# A minibinder against an OmpR/PhoB-type domain

A tryptophan on a β-strand, with a valine beside it and two arginines just before it in the chain, marks the site considered here. The target is an OmpR/PhoB-type domain-containing protein from Salipiger bermudensis. All structures and binding effects described here come from computation, and none has been measured.

Target sequence: MNEDLVRLRQCLGFRTRRMALVVLVLFLRRNGWVYSPDHVADRLAQVIGYDPTEEAVRGAVKAARRALVRAGWPVQIRAEYGIGYSVTWPRGWKVPEPGDSAAACAADISPPSPAPAGAKPS

Starting binder: QEFKSIKEYIKLLKKQQKKSEKKVAKGELTAQEAQRDFFKLFKSYRSKFKKQLKDSGKSKKDIKKELKKFNRKVFKEEDKFGDKIEKLEKERQ

In silico complex, binder last:
């Protein structure tokens, strides 16, 4: 767990929240797998030391999606209502090692502007 | 209707894991398909376990506590299963 979090932090940078990194450690383990919201909650609780609310779980997954988009990684997290999260990526793609891509060195790039007033799309 | 303990549900899940492992080793099932089968069975058993707890008169708080215990044990087994079936799929190739 901790070694995987460190590797993902190095790849994704300081803008990625800790809870999103925990979600990604779980989700990037195996292509095409499905994880229930309870599975995500269990993994978050193991790292943060308390049980997250359902809203915190959804927020962590949303932040994980944003991190994937920022990194340009071709990973899809689909929320299937009443079932869970399915996670897929193209065959042959794998999580870059730290230092393999310019994204790991892009920590100096200014954050993107916030969404227009009242919108929270991600 | 017979009440099943968490241990009994885990035993049933492990039995299905063994069946899936054999099919993956024979090339009759991919590792991904095996995980999807496990996931469906887990959801079914969790629903049955929740209903058992409700029917026995457990409070909402106690049901939540028991379901967390059930989930924790299943997710531990799922991690082992995932490693096993991916290894079996690789060895077949």
């Amino acid at each position: 767990m901790n070694e995987d979090l460190v590797r993902l932090r190095q790849c994704l940078g300081f803008r990625t929240r800790r809870m999103a990194l925990v979600v990604l450690v779980l989700f990037l383990r195996r292509n095409g797998w499905v994880y229930s919201p309870d599975h995500v909650a269990d993994r978050l609780a193991q790292v943060i030391g308390y049980d997250p609310t359902e809203e915190a779980v959804r927020g962590a997954v949303k932040a994980a999606r944003r991190a994937l988009v920022r990194a340009g990684w071709p990973v899809q997290i689909r929320a299937e209502y009443g079932i869970g999260y399915s996670v897929t990526w193209p065959r042959g793609w794998k999580v870059p090692e730290p230092g393999d891509s310019a994204a790991a060195c892009a920590a100096d790039i200014s954050p993107p502007s916030p969404a227009p007033a009242g919108a929270k799309p991600s | 209707q017979e009440f099943k303990s968490i241990k009994e549900y885990i035993k049933l899940l492990k039995k299905q894991q063994k069946k899936s492992e054999k099919k993956v080793a024979k090339g009759e099932l991919t590792a991904q398909e095996a995980q999807r089968d496990f996931f469906k069975l887990f959801k079914s058993y969790r629903s049955k376990f929740k209903k058992q707890l409700k029917d026995s008169g457990k409070s909402k708080k106690d049901i939540k506590k028991e379901l967390k215990k059930f989930n924790r044990k299943v997710f531990k087994e799922e991690d082992k299963f995932g490693d096993k079936i991916e290894k079996l799929e690789k060895e077949r190739q």

The binder's helix 2 lies against the target's strand residues Gly32, Trp33 and Val34. Helix 3 also reaches target Trp33 and meets a charged surface that includes target Arg29, Arg30, Asp38 and Asp42. Each mutant is made from, and compared with, the best design so far, called the parent. Residues belong to the binder unless identified as the target's.

## 1. Q35V

Q35V is computed to be strongly unfavorable. In helix 2, Gln35 rests against target Trp33 and hydrogen-bonds to the backbone of target Val34. Valine's short, nonpolar side chain cannot make that bond, which may explain why no reliable binding pose emerges. Gln35 stays.

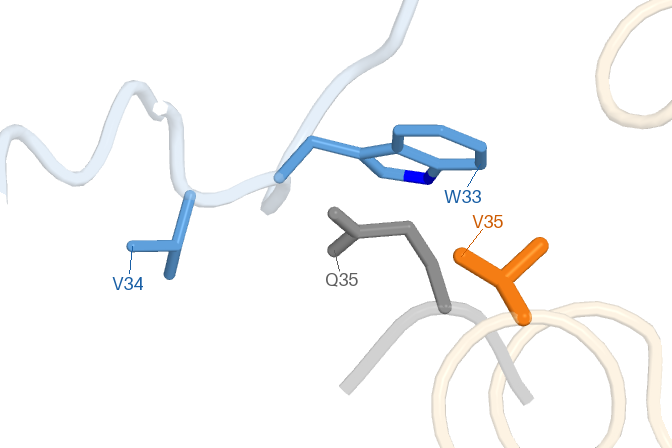
Q35V beside target Trp33 and Val34, with the old side chain in gray, the new one in orange and target residues in blue. In every panel, a dashed line is a polar contact in that particular model; some don't hold up in repeat predictions, and the text doesn't count them.

## 2. K43M/D79E

K43M/D79E performs on a par with the parent in silico. Lys43 in helix 2 grazes target Gly82 and Ile83, whereas methionine makes no lasting contact. In helix 3, Glu79 retains Asp79's salt bridge to target Arg43 but exchanges the one to target Arg29 for a backbone hydrogen bond with target Arg30. Neither substitution is kept.

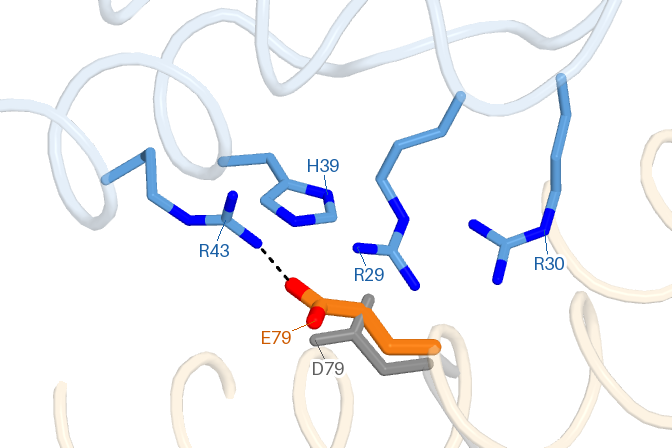
D79E with target Arg29, Arg30, His39 and Arg43.

## 3. G82K

With G82K, the modelled interface deteriorates. Gly82 in helix 3 only brushes target Arg30 and Trp33. Lysine lies against that tryptophan and hydrogen-bonds to the target's Val34 backbone, but Ile85 loses its packing on target Trp33, and Glu78 its bond to target His39. The long side chain seems to gain contacts at its neighbors' expense, and glycine is retained.

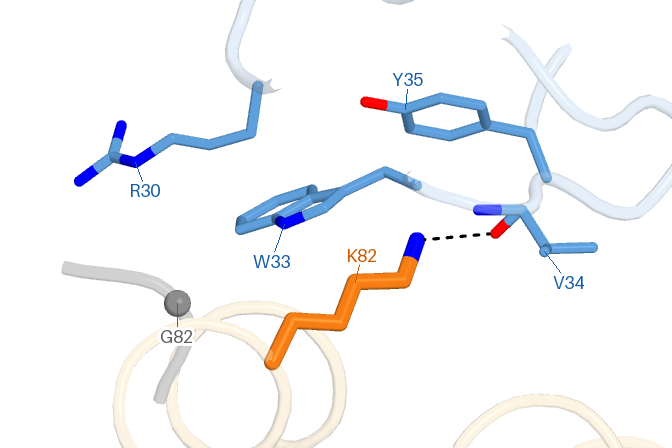
G82K with target Arg30, Trp33, Val34 and Tyr35.

## 4. R72L

R72L is expected to reduce affinity. Arg72 in helix 3 packs against target Asp42 and forms a salt bridge with it, while leucine hardly reaches it. Leaving this carboxylate without its polar partner is the likely cost. The parent stands.

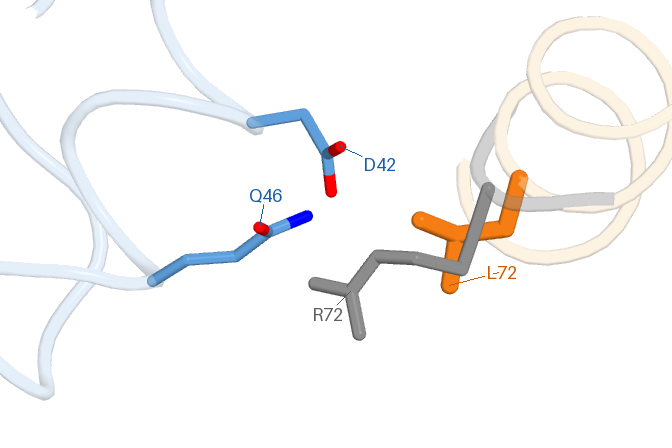
R72L near target Asp42 and Gln46.

## 5. E78Y

The E78Y mutant underperforms in silico and is dropped. Glu78 in helix 3 hydrogen-bonds to target His39; tyrosine instead presses against target Trp33 and His39 and bonds to the target's Val34 backbone. As with G82K, Ile85 loses contact with the tryptophan, suggesting competition for limited space around its ring.

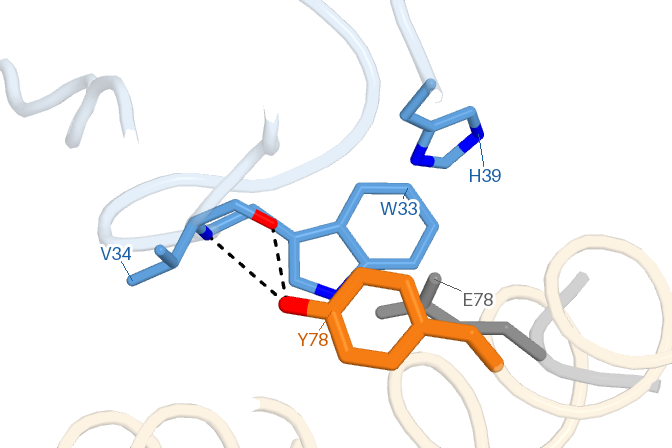
E78Y with target Trp33, Val34 and His39.

## 6. G82W

G82W makes the modelled interface deteriorate sharply. Where glycine sits lightly against target Arg30 and Trp33, tryptophan yields no dependable pose, so there are no new contacts to interpret. Together with G82K, this suggests that position 82 has little room for a large side chain. Gly82 remains.

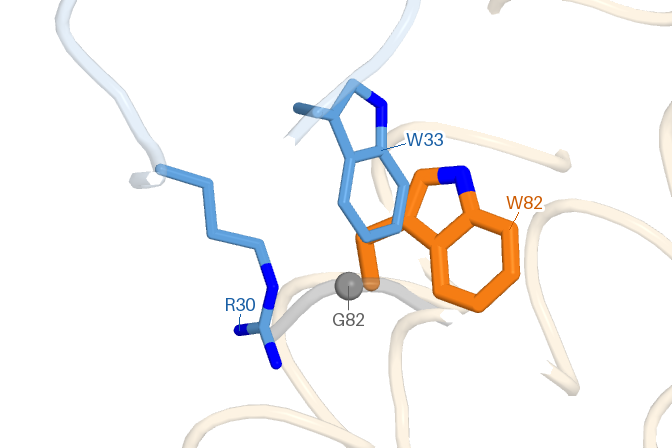
G82W beside target Arg30 and Trp33.

## 7. F81W

F81W outperforms the parent in silico and is carried forward. Phe81 in helix 3 has no persistent target contact, and the larger tryptophan just reaches target Trp33. Glu78 loses its hydrogen bond to target His39, so that bond appears dispensable. The faint new contact does not readily explain the gain.

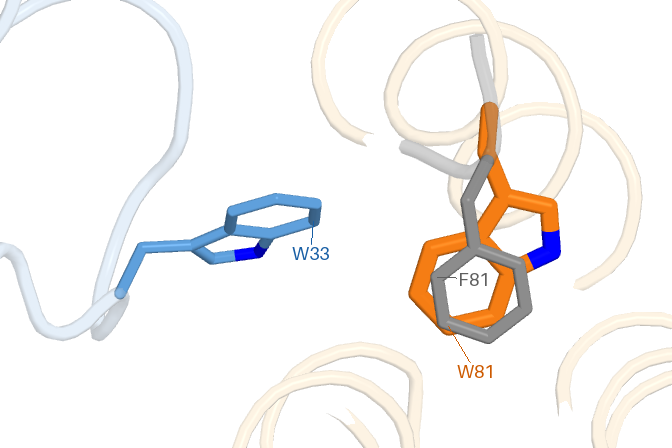
F81W near target Trp33.

## 8. Q32H/R72T

The pair Q32H/R72T is computed to be unfavorable. In helix 2, His32 still lies against target Gly32, but its hydrogen bond goes to that residue's backbone, whereas Gln32 bonds to the backbone of target Asn31. Thr72 replaces arginine's packing and salt bridge at target Asp42 with a hydrogen bond. Either substitution could be responsible, and neither is kept.

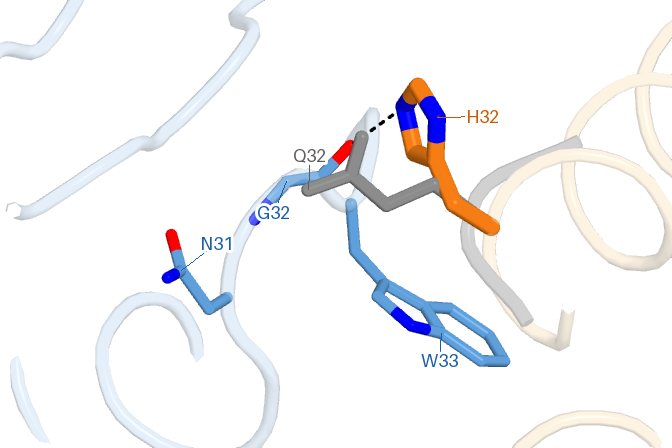
Q32H with target Asn31, Gly32 and Trp33.

## 9. F39L

F39L is expected to enhance affinity and joins F81W in the parent. Phe39 in helix 2 touches target Val34, Ser36 and Ile83, of which leucine keeps only the valine. Meanwhile, Gln35 gains packing against target Val34, and Glu86 gains a hydrogen bond to target Trp33. A smaller hydrophobic side chain may let other residues settle more closely against the strand.

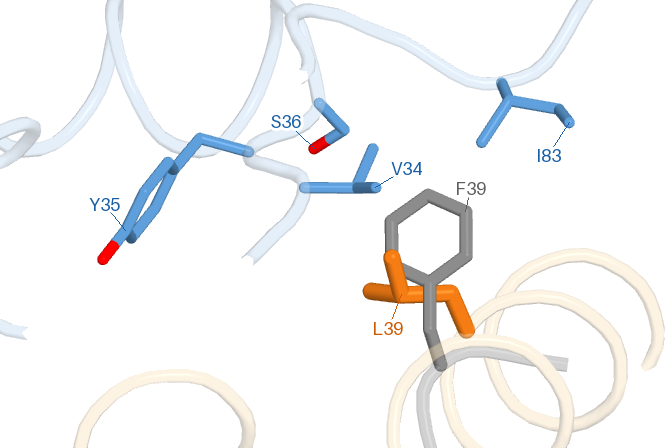
F39L with target Val34, Tyr35, Ser36 and Ile83.

## 10. Q35N/R36A

Q35N/R36A underperforms in silico and is set aside. Asn35 preserves the contact with target Trp33 and the bond to the target's Val34 backbone, but no longer packs against that valine. Ala36 gives up arginine's contact with the same valine and its salt bridge to target Glu80.

Helix 3 is affected too: Asp79 switches from target Arg30 to target Arg43, and target Trp33 loses Glu78's packing and Glu86's hydrogen bond. The cost cannot be assigned to either substitution alone.

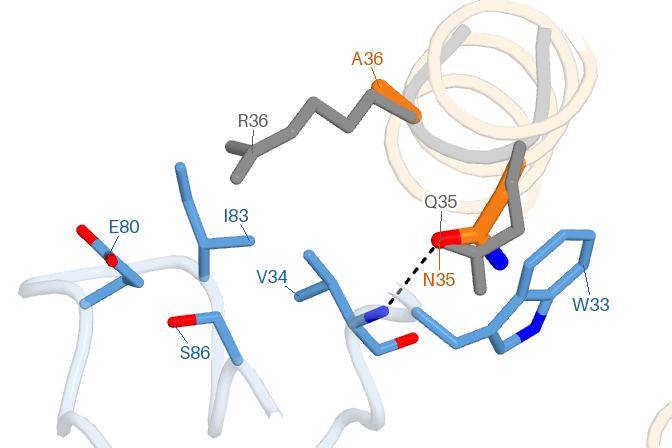
Q35N/R36A with target Trp33, Val34, Glu80, Ile83 and Ser86.

## 11. K48N

K48N leaves predicted affinity essentially unchanged. Neither lysine nor asparagine at this helix 2 position has a stable contact with the target, so a neutral exchange of polar residues is unsurprising. The parent keeps Lys48.

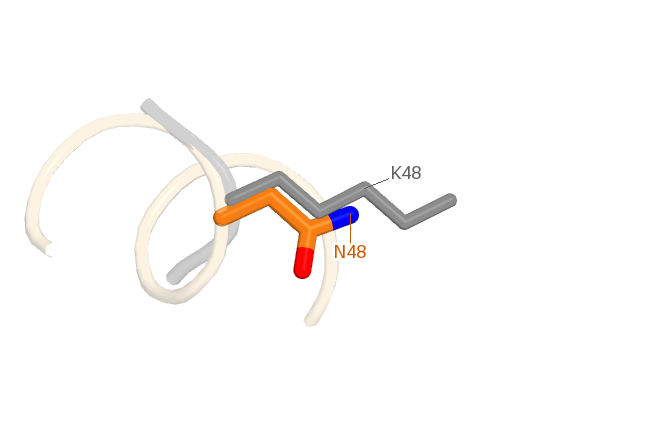
K48N, with no target residue close enough to be shown.

## 12. K43R

K43R is computed to be neutral and is not adopted. Arginine, another long, positively charged donor, reproduces lysine's hydrogen bond to the backbone of target Gly82. Gln35 stops packing against target Val34, with no evident penalty.

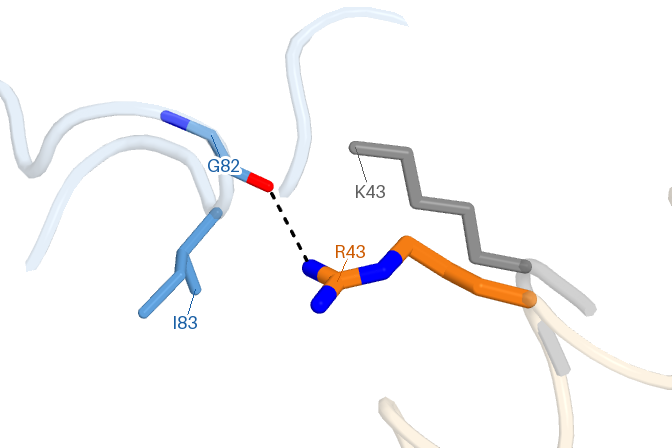
K43R beside target Gly82 and Ile83.

## 13. D79Y/E86F

D79Y/E86F is expected to reduce affinity greatly. In the parent's helix 3, Asp79 forms salt bridges with target Arg29 and Arg30, while Glu86 pairs with target Arg30 and hydrogen-bonds to target Trp33.

Tyr79 packs against and hydrogen-bonds to target Arg29, keeping a backbone bond with target Arg30, and Phe86 covers target Arg30, Gly32 and Trp33. Both positions lose their salt bridges, however. Aromatic packing seems a poor replacement for negative charge here, although the two effects cannot be separated. Both acids stay.

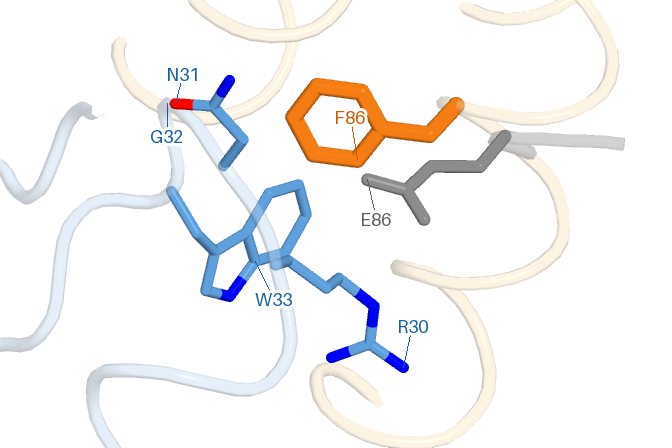
E86F with target Arg30, Asn31, Gly32 and Trp33.

## 14. R72N/D83Y

Under R72N/D83Y, the modelled interface deteriorates. Asn72 offers target Asp42 a hydrogen bond in place of a salt bridge, and Tyr83, also in helix 3, only skims target Arg30, with which Asp83 had paired. Asp79 trades that arginine for target Arg43, while Arg36 and Glu78 lose their packing against the strand. This mutant alone cannot show which substitution matters more, and the parent is unchanged.

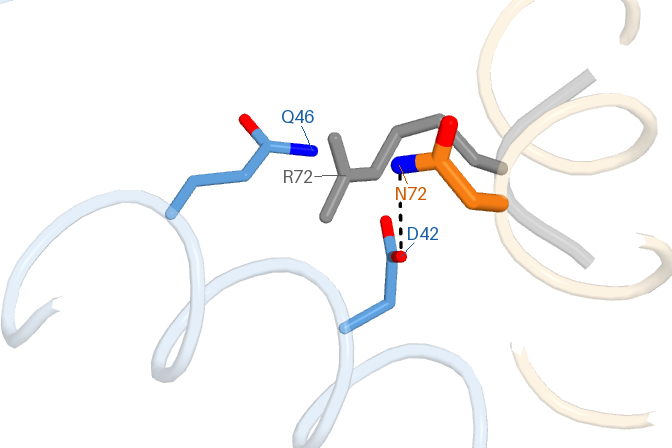
R72N near target Asp42 and Gln46.

## 15. K43M/Y45F

K43M/Y45F roughly matches the parent in silico. Methionine cannot make lysine's hydrogen bond and merely grazes target Gly82 and Ile83, and Gln35 loses its packing against target Val34. Position 45 in helix 2 makes no sustained target contact with either ring. The Lys43 bond appears to contribute little, and the pair is not carried forward.

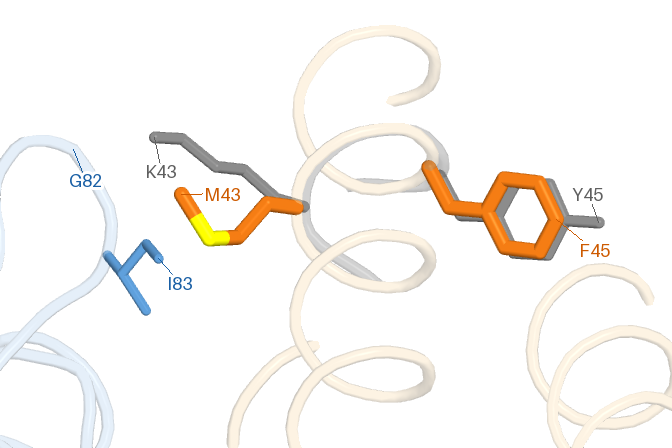
K43M/Y45F with target Gly82 and Ile83.

## 16. E86A

E86A is computed to be unfavorable. Glu86 lies against target Arg30 and Trp33, making a salt bridge to the first and a hydrogen bond to the second. Alanine retains only a glancing contact with the arginine, and Glu78 also comes away from the tryptophan. Glutamate's reach and charge probably both help, and it is retained.

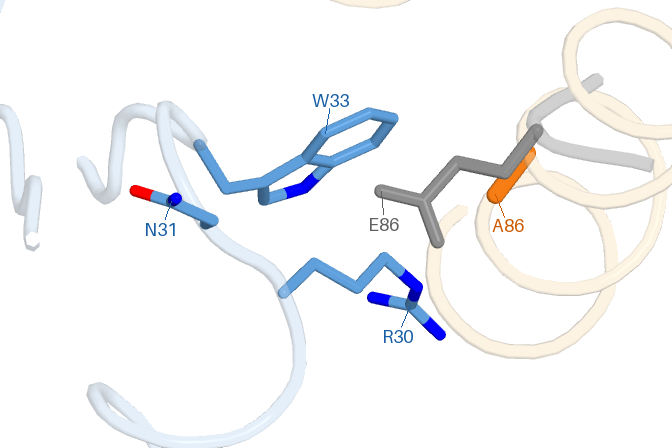
E86A with target Arg30, Asn31 and Trp33.

## 17. R72N

On its own, R72N has no appreciable effect on predicted affinity. Arginine's packing against target Asp42 and Gln46 and its salt bridge give way to a hydrogen bond with that aspartate. Compared with R72L, this suggests that a polar partner can suffice without a charge. It also points to D83Y as the likely liability in R72N/D83Y. Arg72 stays in the parent.

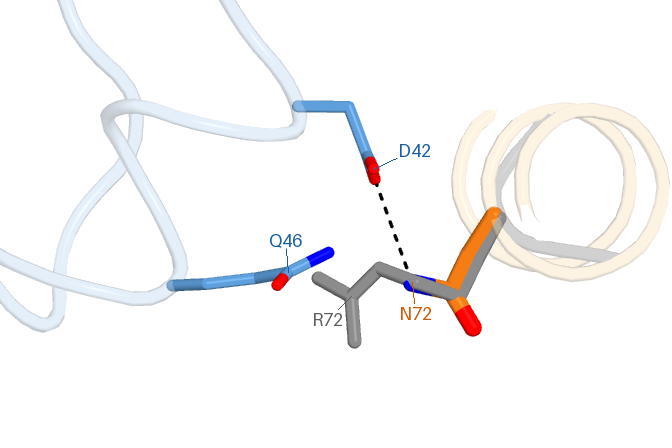
R72N beside target Asp42 and Gln46.

## 18. D83Q

The D83Q mutant underperforms in silico and is discarded. Neutral glutamine scarcely contacts target Arg30, with which Asp83 forms a salt bridge. Asp79 again shifts from target Arg30 to target Arg43, and Glu86 loses its bond to target Trp33. The charge at position 83 may therefore help organize the surrounding polar network.

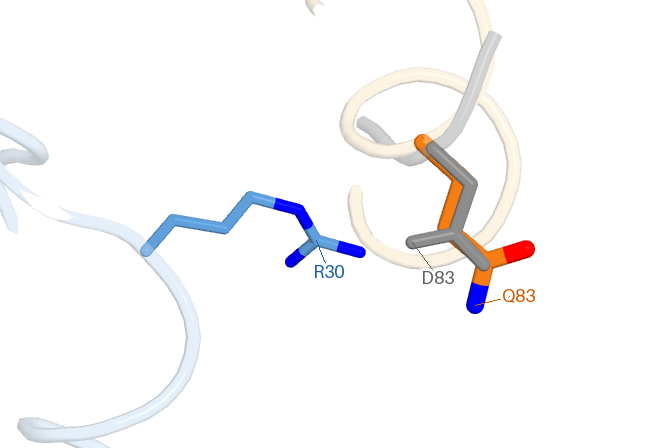
D83Q near target Arg30.

## 19. F42W/Y45F

With F42W/Y45F, the modelled interface improves, and both substitutions are kept. Phe42 in helix 2 has no regular target contact, whereas tryptophan reaches target Ser36 and Asp38. Asn71 in helix 3 gains a hydrogen bond to that aspartate, while Gln35 loses its packing against target Val34.

Phe45 still makes no lasting target contact and was part of a neutral pair earlier. The larger ring at position 42 is thus a plausible explanation, but F42W is not tested alone, so the gain belongs to the pair.

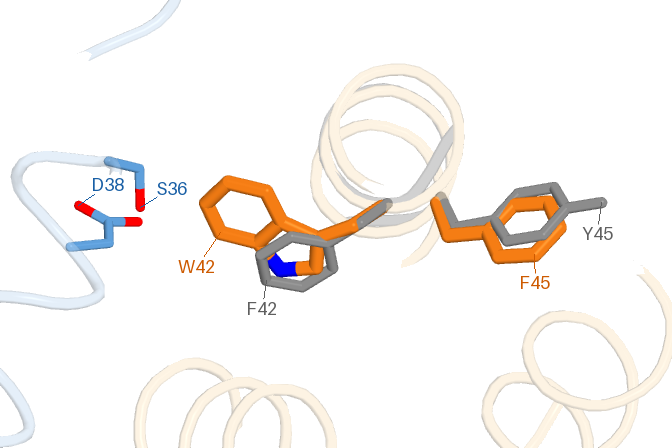
F42W/Y45F with target Ser36 and Asp38.

## The resulting design

The best design overall carries F39L/F42W/Y45F/F81W. It far outperforms the starting binder in silico, and its interface is predicted with confidence.

Final binder: QEFKSIKEYIKLLKKQQKKSEKKVAKGELTAQEAQRDFLKLWKSFRSKFKKQLKDSGKSKKDIKKELKKFNRKVFKEEDKWGDKIEKLEKERQ

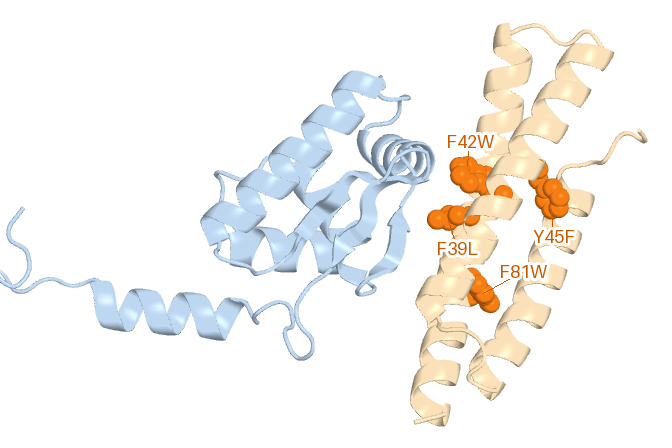
The final complex, with the target in pale blue, the binder in pale orange and side chains that differ from the start as orange spheres.

## What this target wants from a binder

Along the target's strand, the predictions favor glutamine at binder position 35, lying against target Trp33 and hydrogen-bonding to the backbone of target Val34. Leucine is preferred to phenylalanine at 39, and Arg36 adds packing and a salt bridge to target Glu80. Tryptophan is favored at 81, and also at 42 when accompanied by Phe45.

Opposite target Arg29 and Arg30, the predictions favor acidic side chains at 79, 83 and 86, with single substitutions supporting the last two. Position 72 suits a polar partner for target Asp42, either arginine or asparagine. Positions 43, 45 and 48 appear tolerant of the changes tried. Arg46, Lys68, Phe75 and Ile85 also contact the target in the model, but their preferences are untested.

The predictions disfavor valine at 35, leucine at 72 and removal of charge from the acidic cluster. They also disfavor large side chains at 82 and tyrosine at 78, where new contacts with target Trp33 can displace existing ones.